# Nanobody mutants against a YolD-like protein

Target, a YolD-like family protein from Bacillota: MKEEDRGMKKWAPYKSLIEQGAALNKLRYQKNKIEKPKISNERAEEINSILSFYDNETLAIKYFKDGYLYWIEGKLDKIDPLFKCLEINKHTIAFKDIIEVIKK

Starting nanobody, numbered sequentially along its chain: QVQLVESGGGSVQAGGSLRLSCAASGYTSSLDVLGWFRQAPGKEREGVAALNTVFGGTYYADSVKGRFTVSLDNAKNTVYLQMNSLKPEDTALYYCAASTNALVSLDNPSKWDYWGQGTQVTVSA

The two are predicted to dock like this:
């Protein structure tokens, strides 16, 4: 705090600085979030085709999670049409969160 | 008990437009894909248009691309088929269909779970 350094020493300045840094990182994380991208009909058809006819190929999958986009690569361990998700490298990704799928 | 109720069928002249509606009710699981099939006399049932609520895409038969538009009103759980520039070959019984499997397609009618009774569309020359 601003008035802080002239007459009042931080009784836990080391801890207080860490707490301020964590708060700023949390604010930056929240501010940088994006909305889930809309995907084109062509992209959606391609994703559906790749998953429907999956034949143990290696995939690169772009997915949305909590305001951010990520890539993951691997073979699918499971495709679950009932629960609408897939498993890849021990990650579970909901179909609704898939943005892009590329065959490798 | 899932129920699909079609409406909006009728007769029009070639070049005209119709809008089909399908109200969905009675489902306990989300309907992942909603769409339209059609069957003309003496022909096999064919896929026309579908909307996938999981992947967000819309799908059309080549014969109707650019003329037909499928859309969904989530608040009313009603799927629409806007049919423009109608041709005599569009004459058919049109069925609303839905599935709880996000991976179904227009190419495989047998995998779709729920079907309406159909509404007739007749396009005169």
């Amino acid at each position: 705090m601003k008035e802080e350094d002239r007459g009042m020493k931080k009784w836990a300045p080391y801890k207080s600085l860490i707490e301020q840094g964590a708060a700023l990182n949390k604010l930056r994380y929240q501010k940088n979030k994006i909305e889930k991208p809309k995907i084109s009909n062509e992209r959606a058809e391609e994703i559906n085709s790749i998953l429907s006819f999956y034949d143990n190929e290696t995939l690169a999958i772009k997915y949305f999670k909590d305001g951010y986009l990520y890539w993951i690569e691997g073979k699918l361990d499971k495709i679950d049409p009932l629960f609408k998700c897939l498993e890849i490298n021990k990650h579970t990704i909901a179909f609704k969160d898939i943005i892009e799928v590329i065959k490798k | 008990q899932v129920q699909l109720v079609e409406s909006g069928g009728g007769s029009v002249q070639a070049g005209g437009s119709l809008r089909l509606s399908c109200a969905a009710s009675g489902y306990t699981s989300s309907l992942d894909v909603l769409g339209w099939f059609r069957q003309a006399p003496g022909k096999e049932r064919e896929g026309v248009a579908a909307l996938n609520t999981v992947f967000g895409g819309t799908y059309y038969a080549d014969s109707v691309k650019g003329r037909f538009t499928v859309s969904l009103d989530n608040a009313k759980n009603t799927v629409y088929l806007q049919m423009n520039s109608l041709k005599p070959e569009d004459t058919a019984l049109y069925y609303c269909a839905a599935s709880t499997n996000a991976l179904v397609s227009l190419d495989n009618p047998s995998k779709w779970d729920y079907w309406g009774q159909g509404t007739q569309v007749t396009v005169s020359a």

All structures and binding effects described here are predicted by computation; none has been measured.

## 1. Leu103Ser

Problem: The starting binder has no reliable placement on the target, so its CDR3 residue Leu103 has no known partners. What does Leu103Ser do?

Solution: The mutant ranks worse and is dropped. Its placement is also uncertain, so contacts offer no explanation, though losing hydrophobic surface may matter.

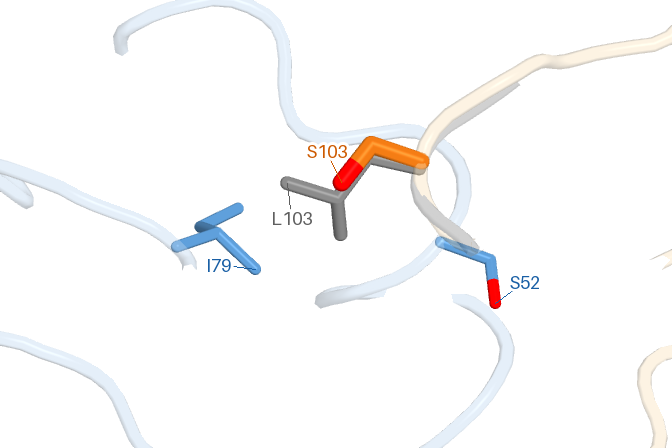
Leu103Ser near target Ser52 and Ile79, with the old binder laid onto the new pose, the old side chain gray, the new one orange and target residues blue. Dashes in these pictures mark polar contacts in a single prediction; the discussion ignores those that don't recur across predictions.

## 2. Leu34Met + Tyr59Phe

Problem: Neither Leu34 in the binder's CDR1 nor Tyr59 in its CDR2 has dependable contacts. How does Leu34Met + Tyr59Phe fare?

Solution: The pair is predicted to be harmless but brings no gain, so the parent sequence, the best design so far, stays. The binding mode remains unresolved.

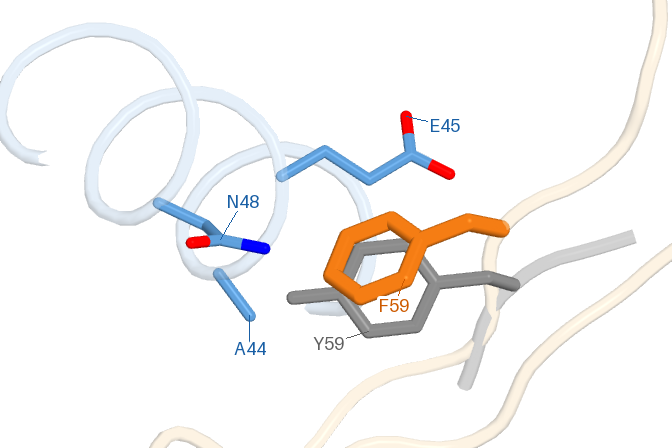
Tyr59Phe beside target Ala44, Glu45 and Asn48.

## 3. Val104Thr + Ser105Val

Problem: The binder's Val104 and Ser105, both in CDR3, also lack assignable partners. What follows from Val104Thr + Ser105Val?

Solution: The predicted effect is positive, and this mutant becomes the parent sequence. A credible pose emerges, with Thr104 grazing target Asn48 and Val105 grazing target Asn48 and Ser52. Such light contacts hardly explain the gain. The loop's shape may be involved, but neither replacement can be credited alone.

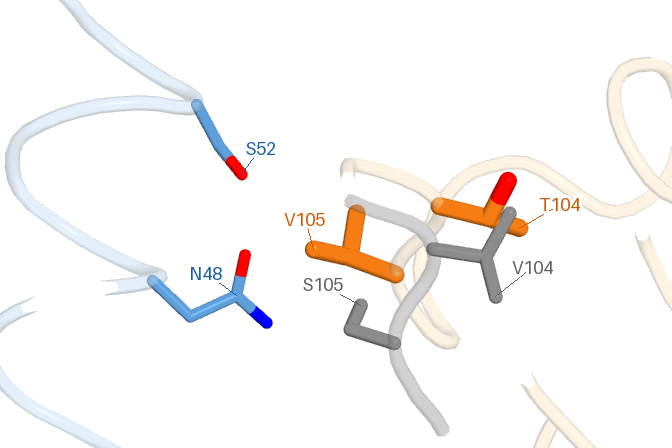
Val104Thr + Ser105Val beside target Asn48 and Ser52.

## 4. Tyr59Phe

Problem: Binder Tyr59 now lies against the target's helical Glu45 and Asn48, hydrogen-bonding to the latter. What happens when Tyr59Phe removes its hydroxyl?

Solution: The replacement is predicted to be tolerated, ranking about level, and is not kept. Phe59 rests on target Ala44, Glu45 and Asn48. Ring packing may make up for the lost hydrogen bond.

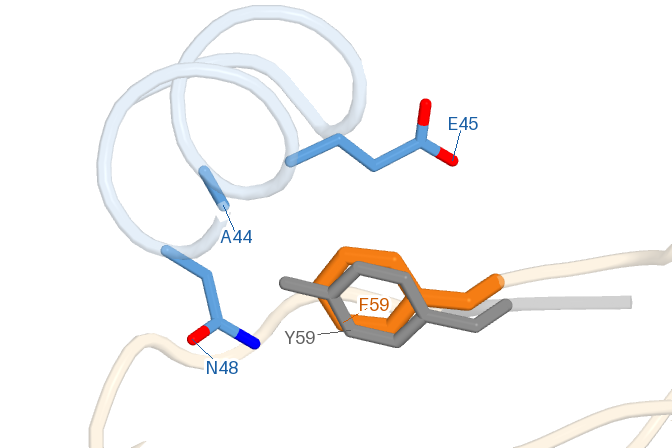
Tyr59Phe with target Ala44, Glu45 and Asn48.

## 5. Asn52Gly

Problem: Asn52, in the binder's CDR2, only brushes target Asn48. What is the effect of Asn52Gly?

Solution: Predicted affinity falls, and the parent sequence stays. The mutant cannot be placed reliably. Asparagine may support the loop in a way that flexible glycine, with no side chain, cannot.

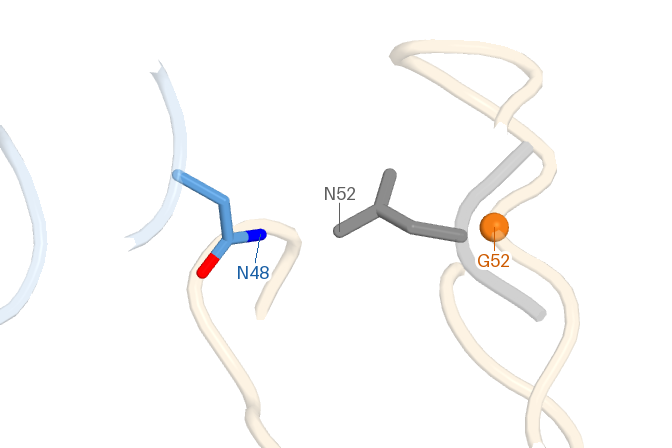
Asn52Gly next to target Asn48.

## 6. Asn52Phe

Problem: Asn52Phe puts an aromatic ring at that same light contact with target Asn48. How does it rank?

Solution: It ranks far worse, has no dependable pose and is discarded. Since removing and enlarging the side chain both hurt, this position probably suits a compact polar group.

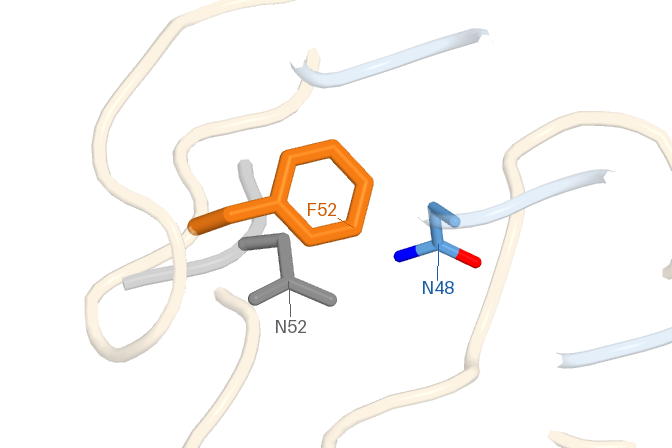
Asn52Phe next to target Asn48.

## 7. Phe55Tyr

Problem: The binder's CDR2 residue Phe55 nestles among target Ile47, Asn48, Leu51 and Phe95. What does Phe55Tyr do?

Solution: The replacement is predicted to be very damaging and is set aside. The pose becomes uncertain. This patch is mostly hydrophobic, so the added hydroxyl may be crowded, or stripped of water without finding a hydrogen-bond partner.

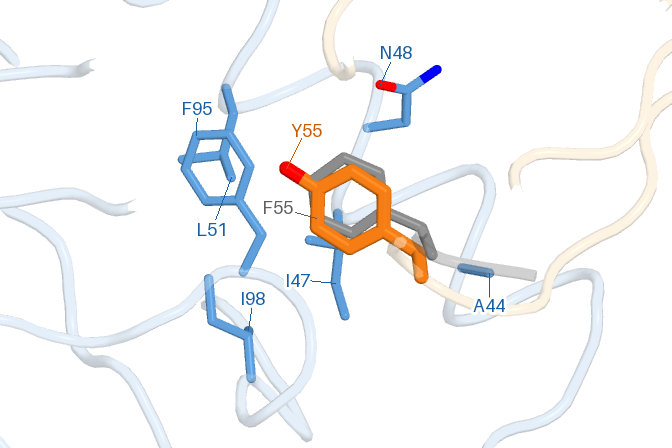
Phe55Tyr among target Ala44, Ile47, Asn48, Leu51, Phe95 and Ile98.

## 8. Ser30Leu + Asp32Thr

Problem: In the binder's CDR1, Ser30 hydrogen-bonds to Lys84 on a target strand, while Asp32 lies against that lysine and forms a salt bridge with it. How does Ser30Leu + Asp32Thr compare?

Solution: The predicted effect is negative, so both original residues stay. No trustworthy pose remains. Leucine's side chain cannot hydrogen-bond and threonine has no charge, so the lysine probably loses its partners, although the two effects cannot be separated.

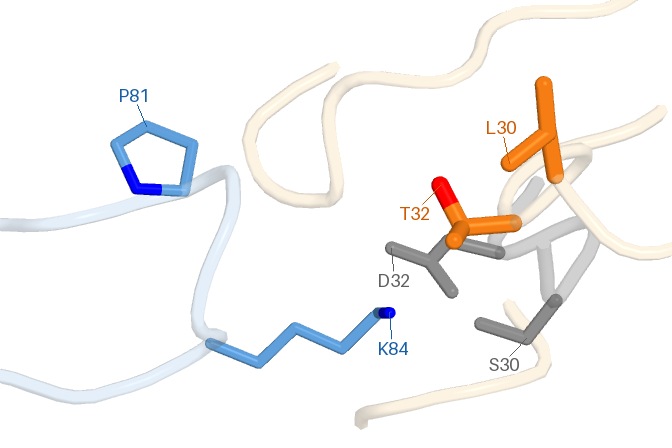
Ser30Leu + Asp32Thr near target Pro81 and Lys84.

## 9. Val54Leu + Val105Leu

Problem: Binder Val54, in CDR2, sits against target Lys84 and Phe95, and binder Val105 skims target Asn48 and Ser52. What comes of Val54Leu + Val105Leu?

Solution: Predicted affinity falls sharply, and the mutant is dropped. Its placement is unclear. Both side chains stay hydrophobic but grow longer, which suggests a poor steric fit at one site or both.

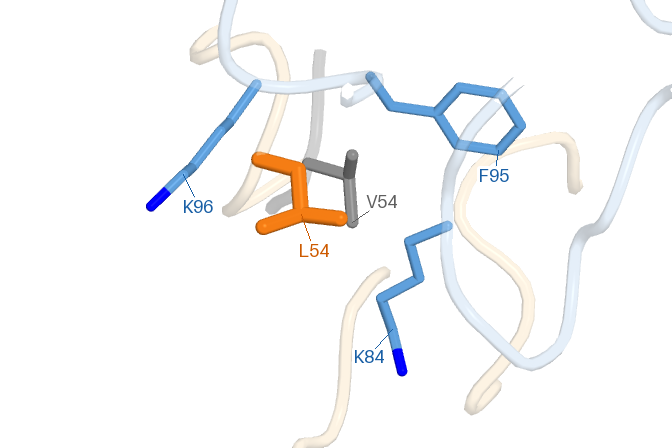
Val54Leu near target Lys84, Phe95 and Lys96.

## 10. Gly57Ala

Problem: Gly57, in the binder's CDR2, makes glancing contact with target Asn41 and Ala44. What does the methyl group of Gly57Ala change?

Solution: The mutant ranks better and becomes the parent sequence. Ala57 settles against target Ala44. The methyl probably fills a small gap with a nonpolar contact, and it may also stiffen the loop.

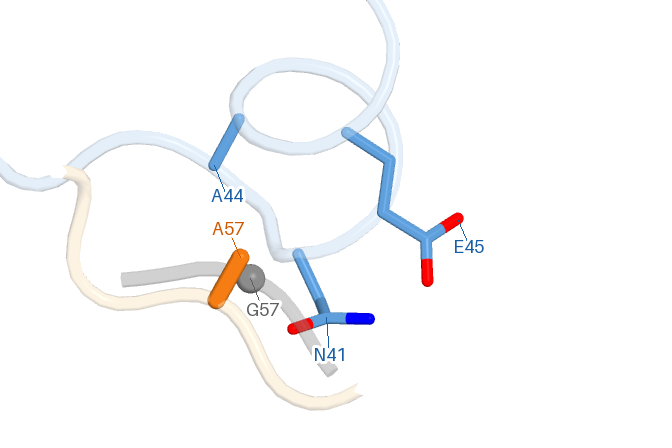
Gly57Ala beside target Asn41, Ala44 and Glu45.

## 11. Ala57Ser

Problem: Binder Ala57 rests on target Ala44. How does Ala57Ser fare?

Solution: It is predicted to be harmful, so alanine stays. Ser57 still meets target Ala44, so the likely difference is chemical: a hydroxyl suits the facing methyl group less well.

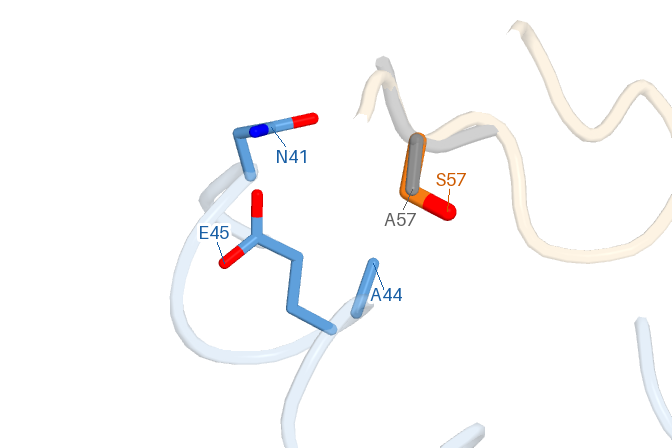
Ala57Ser beside target Asn41, Ala44 and Glu45.

## 12. Tyr59Phe

Problem: With Ala57 in place, binder Tyr59 leans on target Glu45 and hydrogen-bonds to target Asn48. What does Tyr59Phe do in this background?

Solution: Predicted affinity rises, and the replacement is carried forward. Phe59 lies against target Glu45 and Asn48. Elsewhere, binder Asn52 gains a hydrogen bond to target Asn48, binder Leu103 reaches target Ile79, and binder Val105 meets target Phe53. Since the same replacement made no real difference in mutant 4, Ala57 may let the interface settle more closely once the hydroxyl is gone.

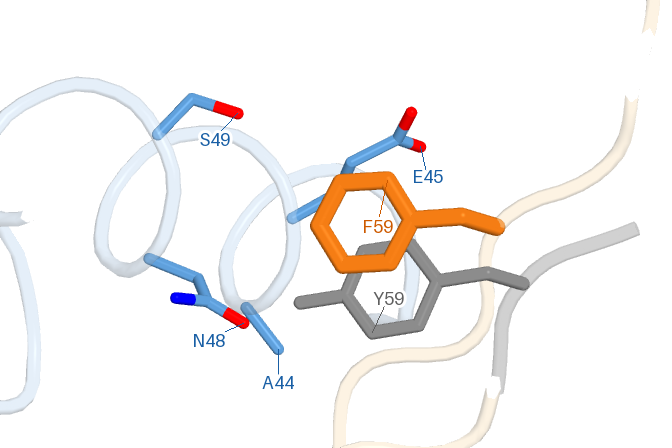
Tyr59Phe with target Ala44, Glu45, Asn48 and Ser49.

## 13. Leu103Arg

Problem: Binder Leu103 now contacts target Leu51, Ser52, Ile79, Pro81 and Phe95, and makes a backbone hydrogen bond with that serine. What is the effect of Leu103Arg?

Solution: The predicted effect is strongly negative, and leucine is retained. The mutant has no reliable pose. A long, charged side chain probably fits badly in this largely nonpolar site. Serine also ranked worse here, consistent with a need for hydrophobic bulk.

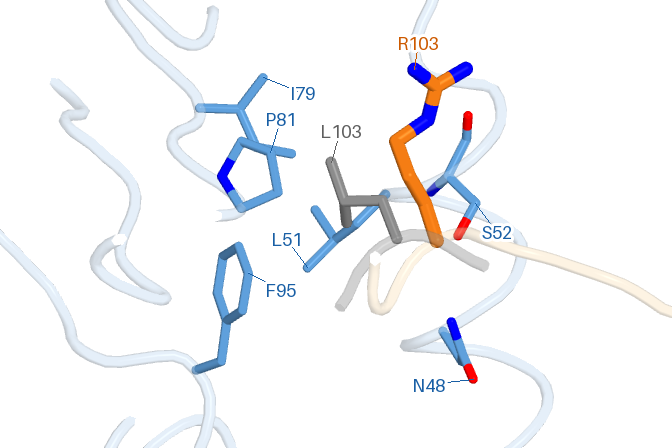
Leu103Arg, laid onto the earlier design's pose, among target Asn48, Leu51, Ser52, Ile79, Pro81 and Phe95.

## 14. Trp112Phe

Problem: Trp112, in the binder's CDR3, has no persistent contact with the target. How does Trp112Phe rank?

Solution: It ranks better and becomes the parent sequence. Phe112 makes no lasting target contact either, so the interface does not explain the gain. An indirect effect on CDR3 shape is possible.

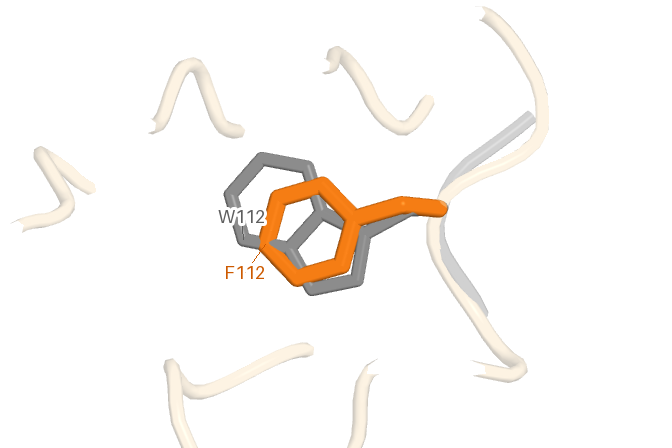
Trp112Phe, with no target residue close enough to be drawn.

## 15. Thr58Ile

Problem: Thr58, in the binder's CDR2, hydrogen-bonds to target Asn41 through both backbone and side chain. What does Thr58Ile do?

Solution: The replacement is predicted to be advantageous and is kept. Ile58 retains only the backbone bond, so the hydroxyl appears dispensable. The contacts do not account for the improvement, though isoleucine, β-branched like threonine, may support the local backbone better.

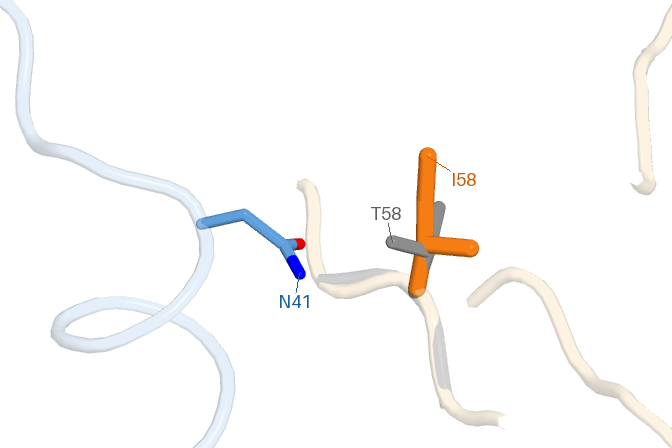
Thr58Ile next to target Asn41.

## 16. Ala102Glu

Problem: The binder's CDR3 residue Ala102 is tucked against target Lys84 and Phe95. What follows from Ala102Glu?

Solution: The mutant ranks far worse and is dropped. No dependable pose is found. Glutamate could in principle pair with the lysine, but it is probably too large and polar for the space beside the aromatic ring.

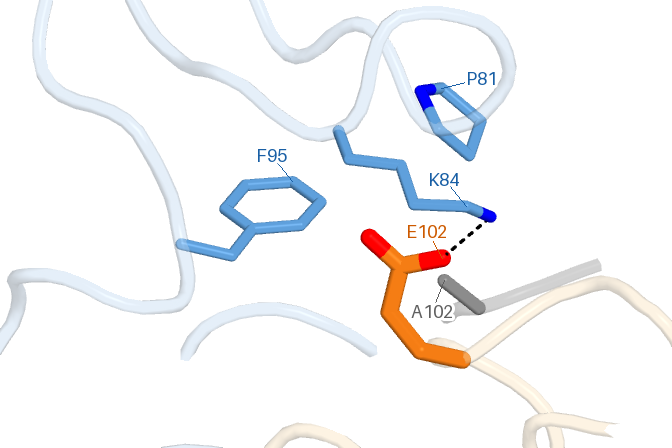
Ala102Glu near target Pro81, Lys84 and Phe95.

## The resulting design

The best design is mutant 15, which carries Gly57Ala + Thr58Ile + Tyr59Phe + Val104Thr + Ser105Val + Trp112Phe. It ranks far better than the start, and its interface is predicted with confidence.

Final sequence: QVQLVESGGGSVQAGGSLRLSCAASGYTSSLDVLGWFRQAPGKEREGVAALNTVFGAIFYADSVKGRFTVSLDNAKNTVYLQMNSLKPEDTALYYCAASTNALTVLDNPSKFDYWGQGTQVTVSA

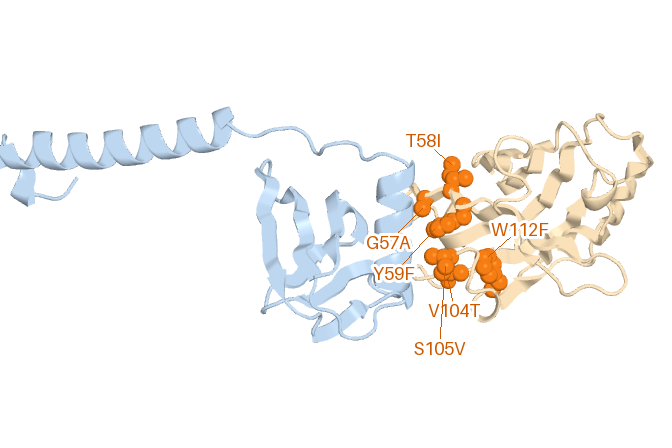
The whole final complex, with the target pale blue, the binder pale orange and side chains that differ from the start as orange spheres.

## What this target wants

The predictions favor a hydrophobic center around target Leu51 and Phe95, both met by binder Phe55 and Leu103. Small nonpolar binder residues, Val54 and Ala102, sit between target Phe95 and Lys84. That lysine appears to prefer polar partners in CDR1, a hydrogen bond from Ser30 and a salt bridge from Asp32.

Along the target's helical surface, the favored binder residues are alanine at 57 against Ala44, phenylalanine at 59 against Glu45 and Asn48 (a gain only with Ala57 present), and asparagine at 52 bonding to Asn48. Position 58 holds target Asn41 through its backbone, with isoleucine preferred to threonine. In CDR3, Val105 and Asn108 cover target Phe53, and Asn101 meets target Pro81. Thr104 and Val105 are supported only as a pair, while Phe112 seems to help indirectly.

The predictions argue against hydroxyls at binder positions 55, 57 and 103, arginine at 103, glutamate at 102, and glycine or phenylalanine at 52. They also disfavor lengthening Val54 and Val105 together, or replacing both CDR1 partners of target Lys84.